Fitting a minibinder to a bacterial GCN5-related N-acetyltransferase

A protein surface crowded with lysine, arginine and glutamate poses a chemical problem: its charges are already well solvated, and a partner must compensate for the water it displaces. The target here, a bacterial GCN5-related N-acetyltransferase, presented such a surface across a strand and a helix, with a tyrosine and a tryptophan among the charges. Every structure and binding outcome below was computed rather than measured.

The target sequence was: MKEEIKVRKACKKDIDKMLCLLKELFRMEGVDFDRKTQYNGLLFLMEKENRAAAFVAELDKEIIGMCTIQTLISTAKASYTAYIEDLCVDSDYRNKGVGGRLLEYCEKWCINNNINNIHLLADGRNKKALNFYKKNGWKTTDYTALTKALTNSFSEKVEVF

The starting binder, of 63 residues, was: MSKKEILKEAKEVLERILKDVAENPDQDMIYDDNVFYAKDKDGKSYLEVNGEKYLAEDVLKIQ

Backbone model:
Amino acid sequence: MKEEIKVRKACKKDIDKMLCLLKELFRMEGVDFDRKTQYNGLLFLMEKENRAAAFVAELDKEIIGMCTIQTLISTAKASYTAYIEDLCVDSDYRNKGVGGRLLEYCEKWCINNNINNIHLLADGRNKKALNFYKKNGWKTTDYTALTKALTNSFSEKVEVF
Amino acid sequence: MSKKEILKEAKEVLERILKDVAENPDQDMIYDDNVFYAKDKDGKSYLEVNGEKYLAEDVLKIQ
Repeated sequence: MKEEIKVRKACKKDIDKMLCLLKELFRMEGVDFDRKTQYNGLLFLMEKENRAAAFVAELDKEIIGMCTIQTLISTAKASYTAYIEDLCVDSDYRNKGVGGRLLEYCEKWCINNNINNIHLLADGRNKKALNFYKKNGWKTTDYTALTKALTNSFSEKVEVF
Repeated sequence: MSKKEILKEAKEVLERILKDVAENPDQDMIYDDNVFYAKDKDGKSYLEVNGEKYLAEDVLKIQ
């Protein structure tokens, strides 16, 4: 039987299968997975219409891949730029072009929304992923991603003169 | 493969896509079997095959 991979916008009925993909992605990245939190995150993202979207890859009516996309305003370009996150493919379907189709769909989504710049962050230690992105026309930048956790903490008041 | 033959195959894919869209009206873009389908901001439906854009209504008329 010829396999036919379809990519489309995710619907709410897809969320349970998307959570299975995210759980494995988070496990590989060493990130905590909480079903309720991730479910609400996907639902929230999907309600943003033209500012964010979730996409699924489907084979024989089974969800085998996903990604999400969000936009930010770029002052340098006076336009929106897009960021892809949560790109993952079921391990049984890797090396079959699913990730490439998801990326191509994201690019078309951007063009259809008048967005000409698209970005993602990739783990620099994952040589397979980096080679995949390079093969699909992605270029590295000189910027380093930095993160800081913000917490509500109290410290003793320092006396000021 | 000739352009006419390519578009006849694309017509078959488009008919499948439109059935999906009818069942899930929030879908405004679908990529299936190398055919990219989308509605533009004016509500016109188009597809892209081998880098070329076509109006969906014109593709449906192909014999």

Each round introduced mutations into the parent, meaning the best binder up to that point.

The first round changed Asp20 to Ala, Asp26 to Met and Ile30 to Val. Asp20 had formed a salt bridge with target Lys6, Ile30 had rested against that lysine, and Asp26 had grazed target Lys9. Predicted binding was judged worse than the parent's. No reliable binding geometry emerged, perhaps because target Lys6 lost both a countercharge and some packing.

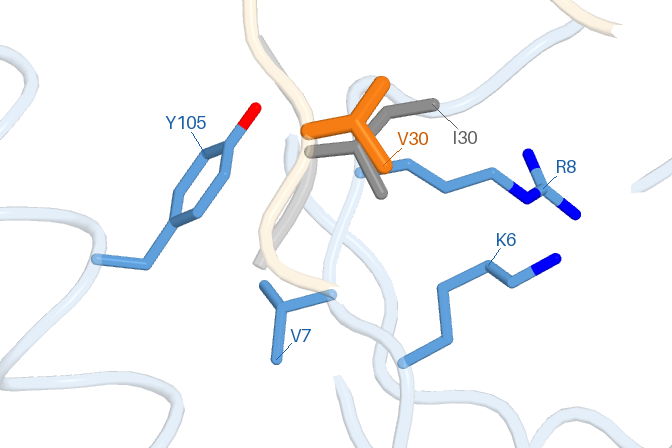
Ile30 to Val near target Lys6, Val7 and Arg8, with the old side chain gray, the new one orange and target residues blue. Each close-up shows one of several predicted models, with close polar atoms joined by dashes; a bond that most other predictions lack is treated as absent in the text.

The second round changed Asp26 to Asn, Asp33 to Asn and Phe36 to Leu. Asp26 had skimmed target Lys9, Asp33 had lain against the like-charged target Glu4, and Phe36 had covered target Tyr105 and Lys108. The variant was predicted to be about as effective as the parent, which was kept. Asn33 removed the repulsion, but Leu36 lost target Tyr105 and binder Tyr31 lost target Arg101, so gains and losses may have cancelled.

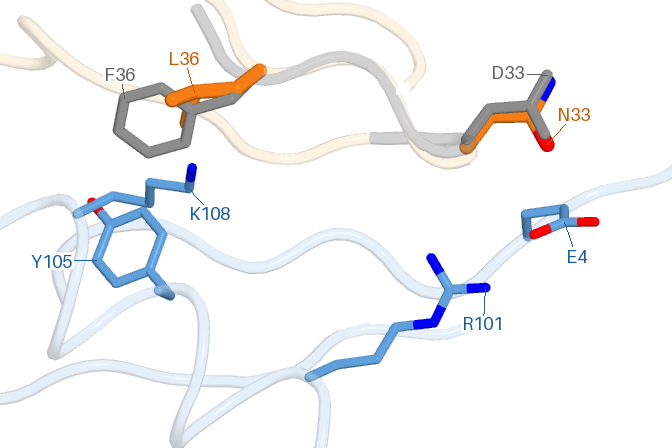
Asp33 to Asn and Phe36 to Leu, with target Glu4, Arg101, Tyr105 and Lys108.

Next came Asp28 to Val, Tyr31 to Leu, Asp33 to Ala and Asn34 to Gly. Asp28 had paired with target Lys9, Asp33 had adjoined target Glu4, and Asn34 had brushed target Arg101. Tyr31 had hydrogen-bonded backbone to backbone with target Val7, lain against target Arg101, Glu104 and Tyr105, and hydrogen-bonded to that glutamate. The mutations were predicted to impair binding greatly. The binder could not be placed with confidence, plausibly for want of the ring and the salt bridge.

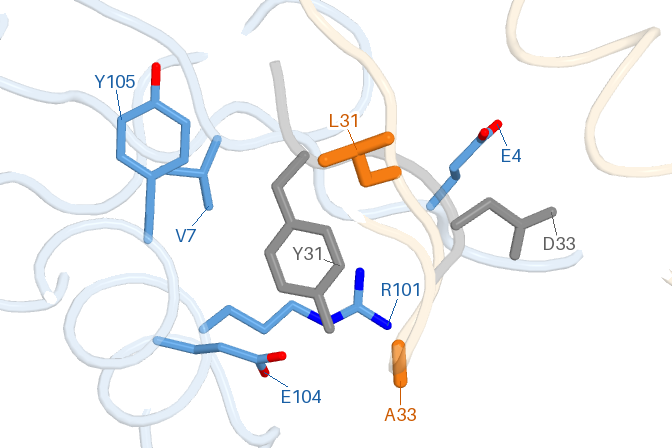
Tyr31 to Leu and Asp33 to Ala, overlaid on the parent's pose, with target Glu4, Val7, Arg101 and Tyr105.

The fourth round changed Asp20 to Tyr and Glu48 to Leu, replacing the salt-bridge partners of target Lys6 and Lys108. Binding was expected to be on par with the parent, which stayed. Tyr20 hydrogen-bonded to target Arg8, Leu48 leaned on target Lys108, and binder Asp32 took over the bridge to target Lys6, apparently offsetting the losses.

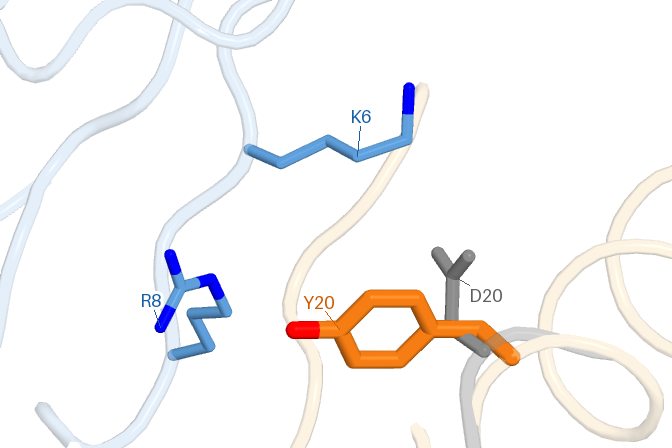
Asp20 to Tyr, with target Lys6 and Arg8.

The fifth round changed Arg16 to Tyr and Tyr31 to Arg. Arg16 had paired with target Glu4, while Tyr31 had spanned the target's strand and helix. Once both were introduced, the modelled interaction weakened sharply. No dependable complex resulted; an arginine beside target Arg101 may have traded ring packing for repulsion.

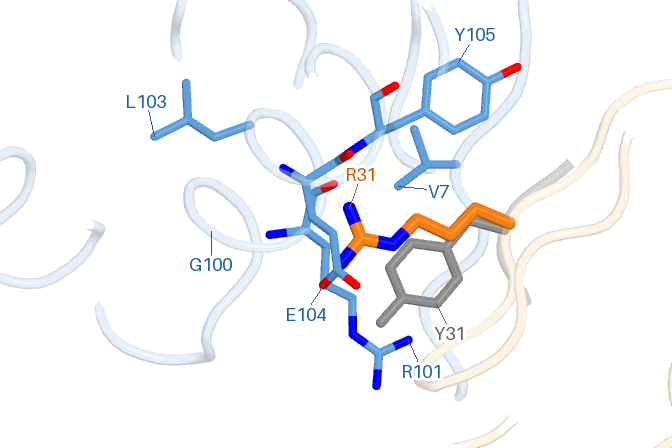
Tyr31 to Arg, overlaid on the parent's pose, with target Val7, Arg101, Glu104 and Tyr105.

The sixth round changed Asp32 to Asn and Asp33 to Ala, where the aspartates had touched target Lys6 and Glu4, respectively. Computed binding was judged better, and the variant became the parent. Asn32 kept the lysine contact and hydrogen-bonded to target Glu4, while the Ala33 backbone bonded to target Arg101. Removing negative charge near the glutamate probably helped.

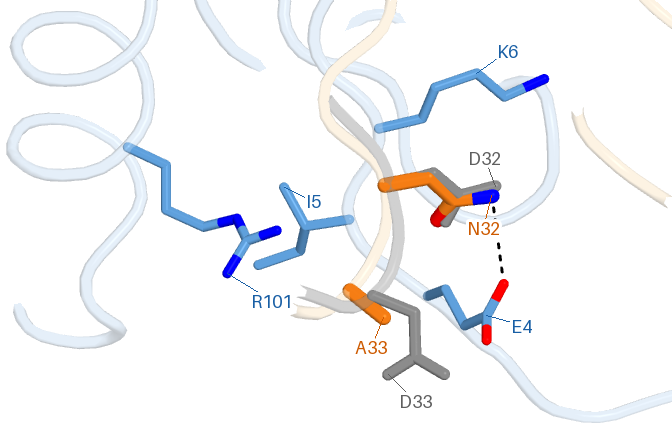
Asp32 to Asn and Asp33 to Ala, with target Glu4, Lys6 and Arg101.

Gln27 to Leu and Asn32 to Lys followed. Gln27 had rested on target Arg8 and hydrogen-bonded to the backbone of target Lys9; Asn32 had engaged target Glu4 and Lys6. This variant was predicted to be a far weaker binder. Its placement was uncertain, but a leucine side chain cannot hydrogen-bond, and Lys32 may have been repelled by target Lys6.

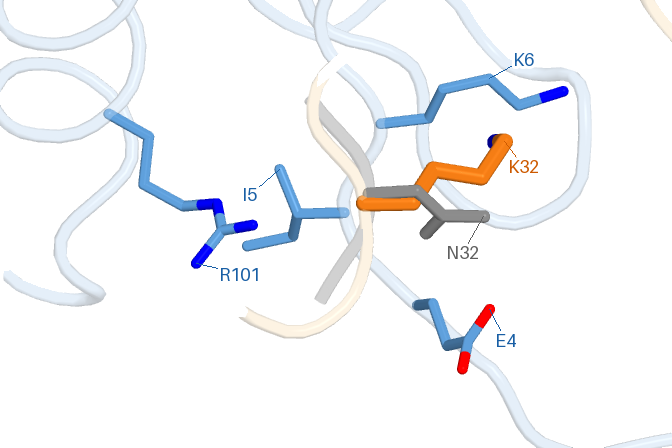
Asn32 to Lys, overlaid on the parent's pose, with target Glu4, Lys6 and Arg101.

The eighth round changed Asp26 to Ser, Asn32 to Tyr and Ala38 to Ile. Asn32 had contacted target Glu4 and Lys6, whereas Asp26 and Ala38 had scarcely reached target Lys9 and Asn112. The set was predicted to improve binding greatly and was carried forward. The Ser26 backbone hydrogen-bonded to target Lys9, Tyr32 lay across target Glu4 and Lys6, and Ile38 met target Lys108 and Asn112. Broader packing seemingly outweighed the lost links from binder Arg16 to target Glu4 and binder Tyr31 to target Glu104.

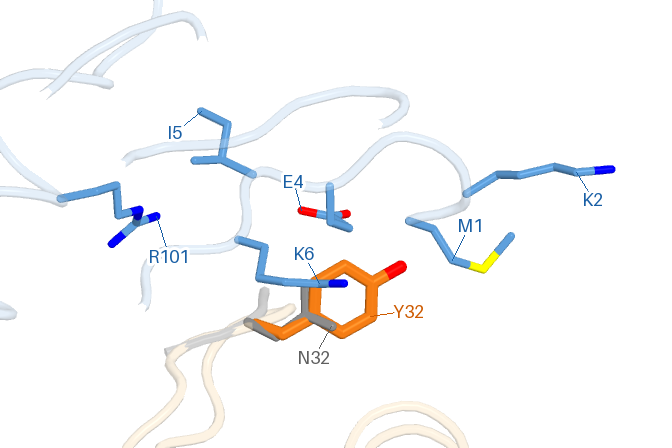
Asn32 to Tyr, with target Glu4, Ile5 and Lys6.

The ninth round changed Tyr32 to His and Lys41 to Gln. Tyr32 had covered target Glu4 and Lys6, and Lys41 had lacked a steady partner. The variant was expected to bind more weakly than the parent. His32 touched the same residues, but binder Ala33 lost target Glu4, suggesting that the smaller ring supported local packing less well.

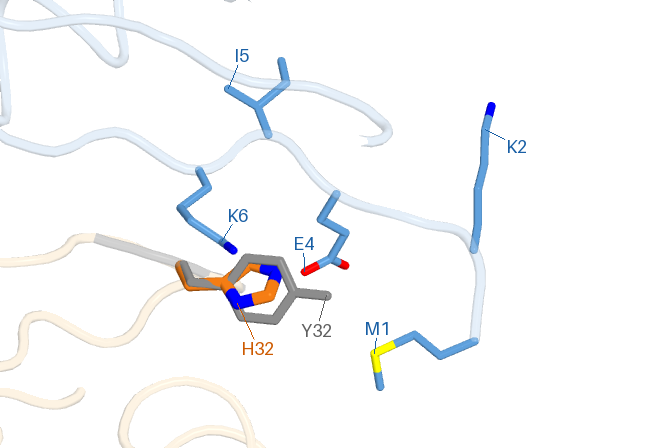
Tyr32 to His, with target Glu4, Ile5 and Lys6.

The tenth round changed Arg16 to Phe, Gln27 to Phe and Tyr31 to Lys. Arg16 was by then unengaged, Gln27 had held target Arg8 and Lys9, and Tyr31 had contacted target Val7, Arg101 and Tyr105. With these in place, the computed interaction weakened greatly. Phe27 touched target Arg8 and Cys11 but lacked glutamine's hydrogen bond. Lys31 kept the backbone pairing and formed a salt bridge with target Glu104, yet sat near target Arg101. That repulsion and the missing bond probably outweighed the bridge.

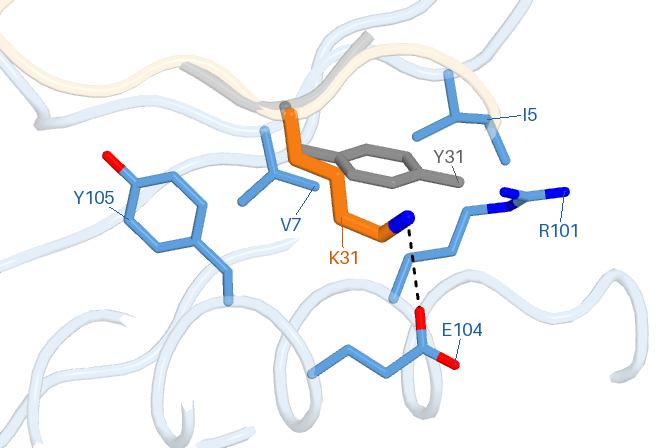
Tyr31 to Lys, with target Val7, Arg101, Glu104 and Tyr105.

Then came Gln27 to Arg and Glu48 to Asn, replacing the partners of the target Lys9 backbone and target Lys108. Predicted binding was judged far worse. Arg27 lay near the like charges of target Lys6 and Arg8, Asn48 hardly reached target Lys108, and binder Asp28 lost its bridge to target Lys9. Charge complementarity had apparently suffered at both strand and helix.

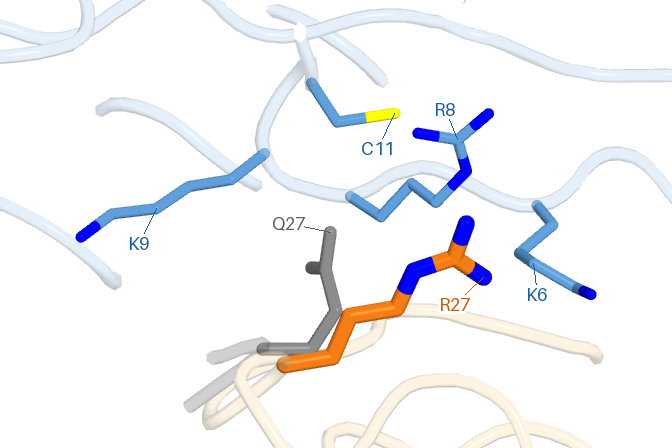
Gln27 to Arg, with target Lys6, Arg8 and Lys9.

The twelfth round changed Phe36 to Trp and Leu47 to Val. Phe36 had nestled against target Glu104, Tyr105 and Lys108, while Leu47 had made no lasting contact. The variant was modelled as a stronger binder and became the parent. Trp36 met the same three residues, and Val47 none. The larger ring probably covered the helix better, although binder Tyr31 and Ile38 gave up some packing.

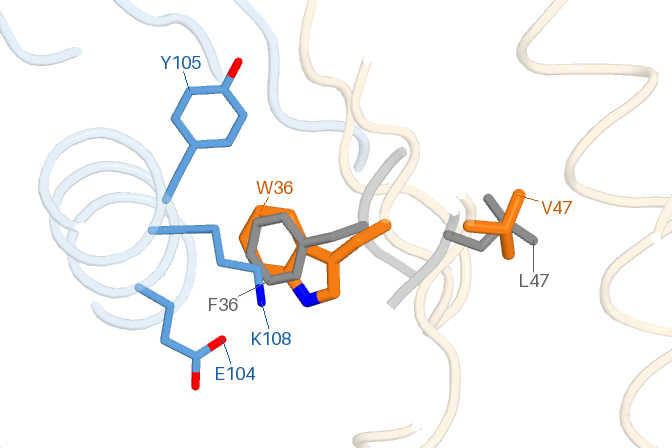
Phe36 to Trp and Leu47 to Val, with target Glu104, Tyr105 and Lys108.

The thirteenth round changed Gln27 to Ala, Tyr32 to Trp and Trp36 to His. Gln27 had engaged target Arg8 and Lys9, Tyr32 target Glu4 and Lys6, and Trp36 the target helix. The combination was predicted to impair binding severely. No trustworthy arrangement was found, so the lost amide and the two altered rings all remained possible causes.

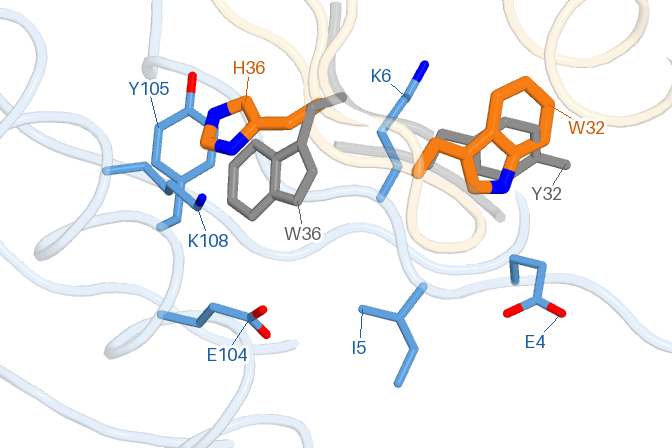
Tyr32 to Trp and Trp36 to His, with target Glu4, Lys6, Tyr105 and Lys108.

The fourteenth round changed Asn24 to Met, Asp28 to Tyr, Ile30 to Met and Ala33 to Val. Asn24 had grazed target Cys11, Asp28 had paired with target Lys9, and Ile30 and Ala33 had touched target Lys6 and Glu4. Far weaker binding was expected. The binder found no convincing position, perhaps because a salt bridge disappeared as bulk was added.

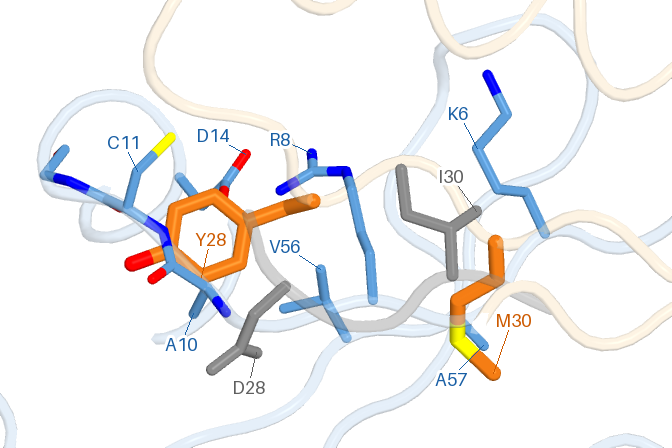
Ile30 to Met and Asp28 to Tyr, overlaid on the parent's pose, with target Lys6, Arg8 and Cys11.

The fifteenth round changed Asn24 to Asp, Met29 to Ile, Lys39 to Arg and Ile62 to Val. Met29 had lain against target Tyr105, Lys108 and Trp109, with a backbone hydrogen bond to the tyrosine. Asn24 had brushed target Cys11, and the others had lacked steady partners. Once these were introduced, the predicted interaction strengthened, and the variant became the parent. Ile29 kept the backbone bond and both aromatic contacts, exchanging target Lys108 for Asn112. The Arg39 backbone hydrogen-bonded to target Asn112, binder Trp36 to target Glu104, and binder Lys41 to target Asn50 and Asn113. This wider network may explain the gain, though no single mutation could be credited.

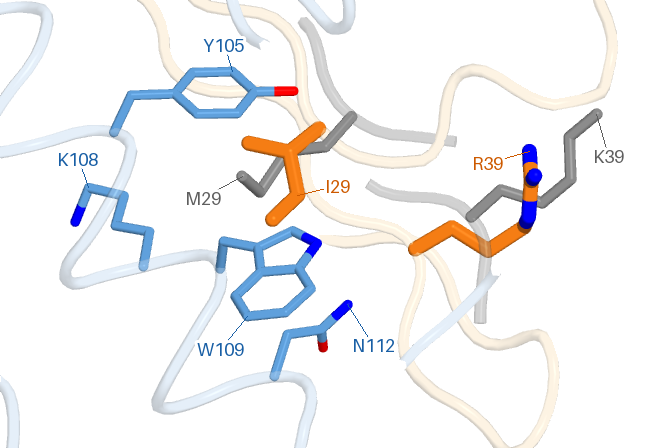
Met29 to Ile and Lys39 to Arg, with target Tyr105, Lys108, Trp109 and Asn112.

The sixteenth round changed Glu12 to Lys, Glu23 to Lys, Asp28 to Asn and Ile29 to Met. Neither glutamate had steadily touched the target, Asp28 had by then only skimmed target Lys9 and Asn112, and Ile29 had rested on target Tyr105, Trp109 and Asn112. Computed binding was judged worse. Met29 resumed its earlier contacts, and binder Trp36 and Lys41 lost their hydrogen bonds. Isoleucine may have supported that network, although added positive charge near a basic surface could also have mattered.

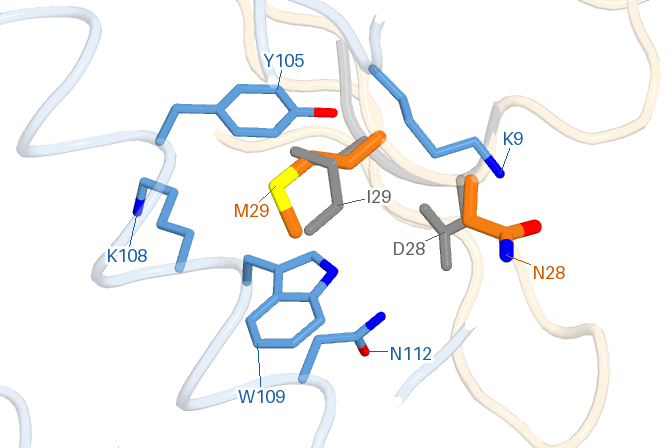
Ile29 to Met and Asp28 to Asn, with target Lys9, Tyr105, Trp109 and Asn112.

The best design came from the fifteenth round and was predicted to bind far better than the start. It carried Asn24 to Asp, Asp26 to Ser, Met29 to Ile, Asp32 to Tyr, Asp33 to Ala, Phe36 to Trp, Ala38 to Ile, Lys39 to Arg, Leu47 to Val and Ile62 to Val.

Its sequence was: MSKKEILKEAKEVLERILKDVAEDPSQDIIYYANVWYIRDKDGKSYVEVNGEKYLAEDVLKVQ

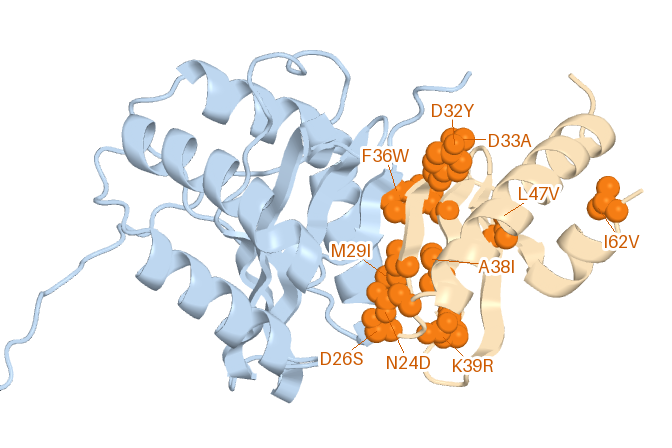
The final complex, with the target pale blue, the binder pale orange and side chains that differ from the start as orange spheres.

The predictions favored a binder strand paired with target Val7 and flanked by aromatic and branched side chains: Tyr31 against target Arg101, Tyr32 across target Glu4 and Lys6, Ile29 on target Tyr105 and Trp109, and Trp36 over target Glu104, Tyr105 and Lys108. Around these, they favored a small neutral residue at binder position 33, Gln27 bonding to the target Lys9 backbone, and hydrogen bonds to target Asn112 and Asn113. Binder Asp20 and Glu48 supplied countercharges to target Lys6 and Lys108, though a tyrosine and leucine pair served about equally well. The predictions disfavored every variant that replaced binder Gln27, Asp28, Ile30 or Tyr31, and suggested avoiding cations at binder positions 27, 31 and 32 and acids beside target Glu4. Because mutations always came in groups, each of these preferences remained an inference.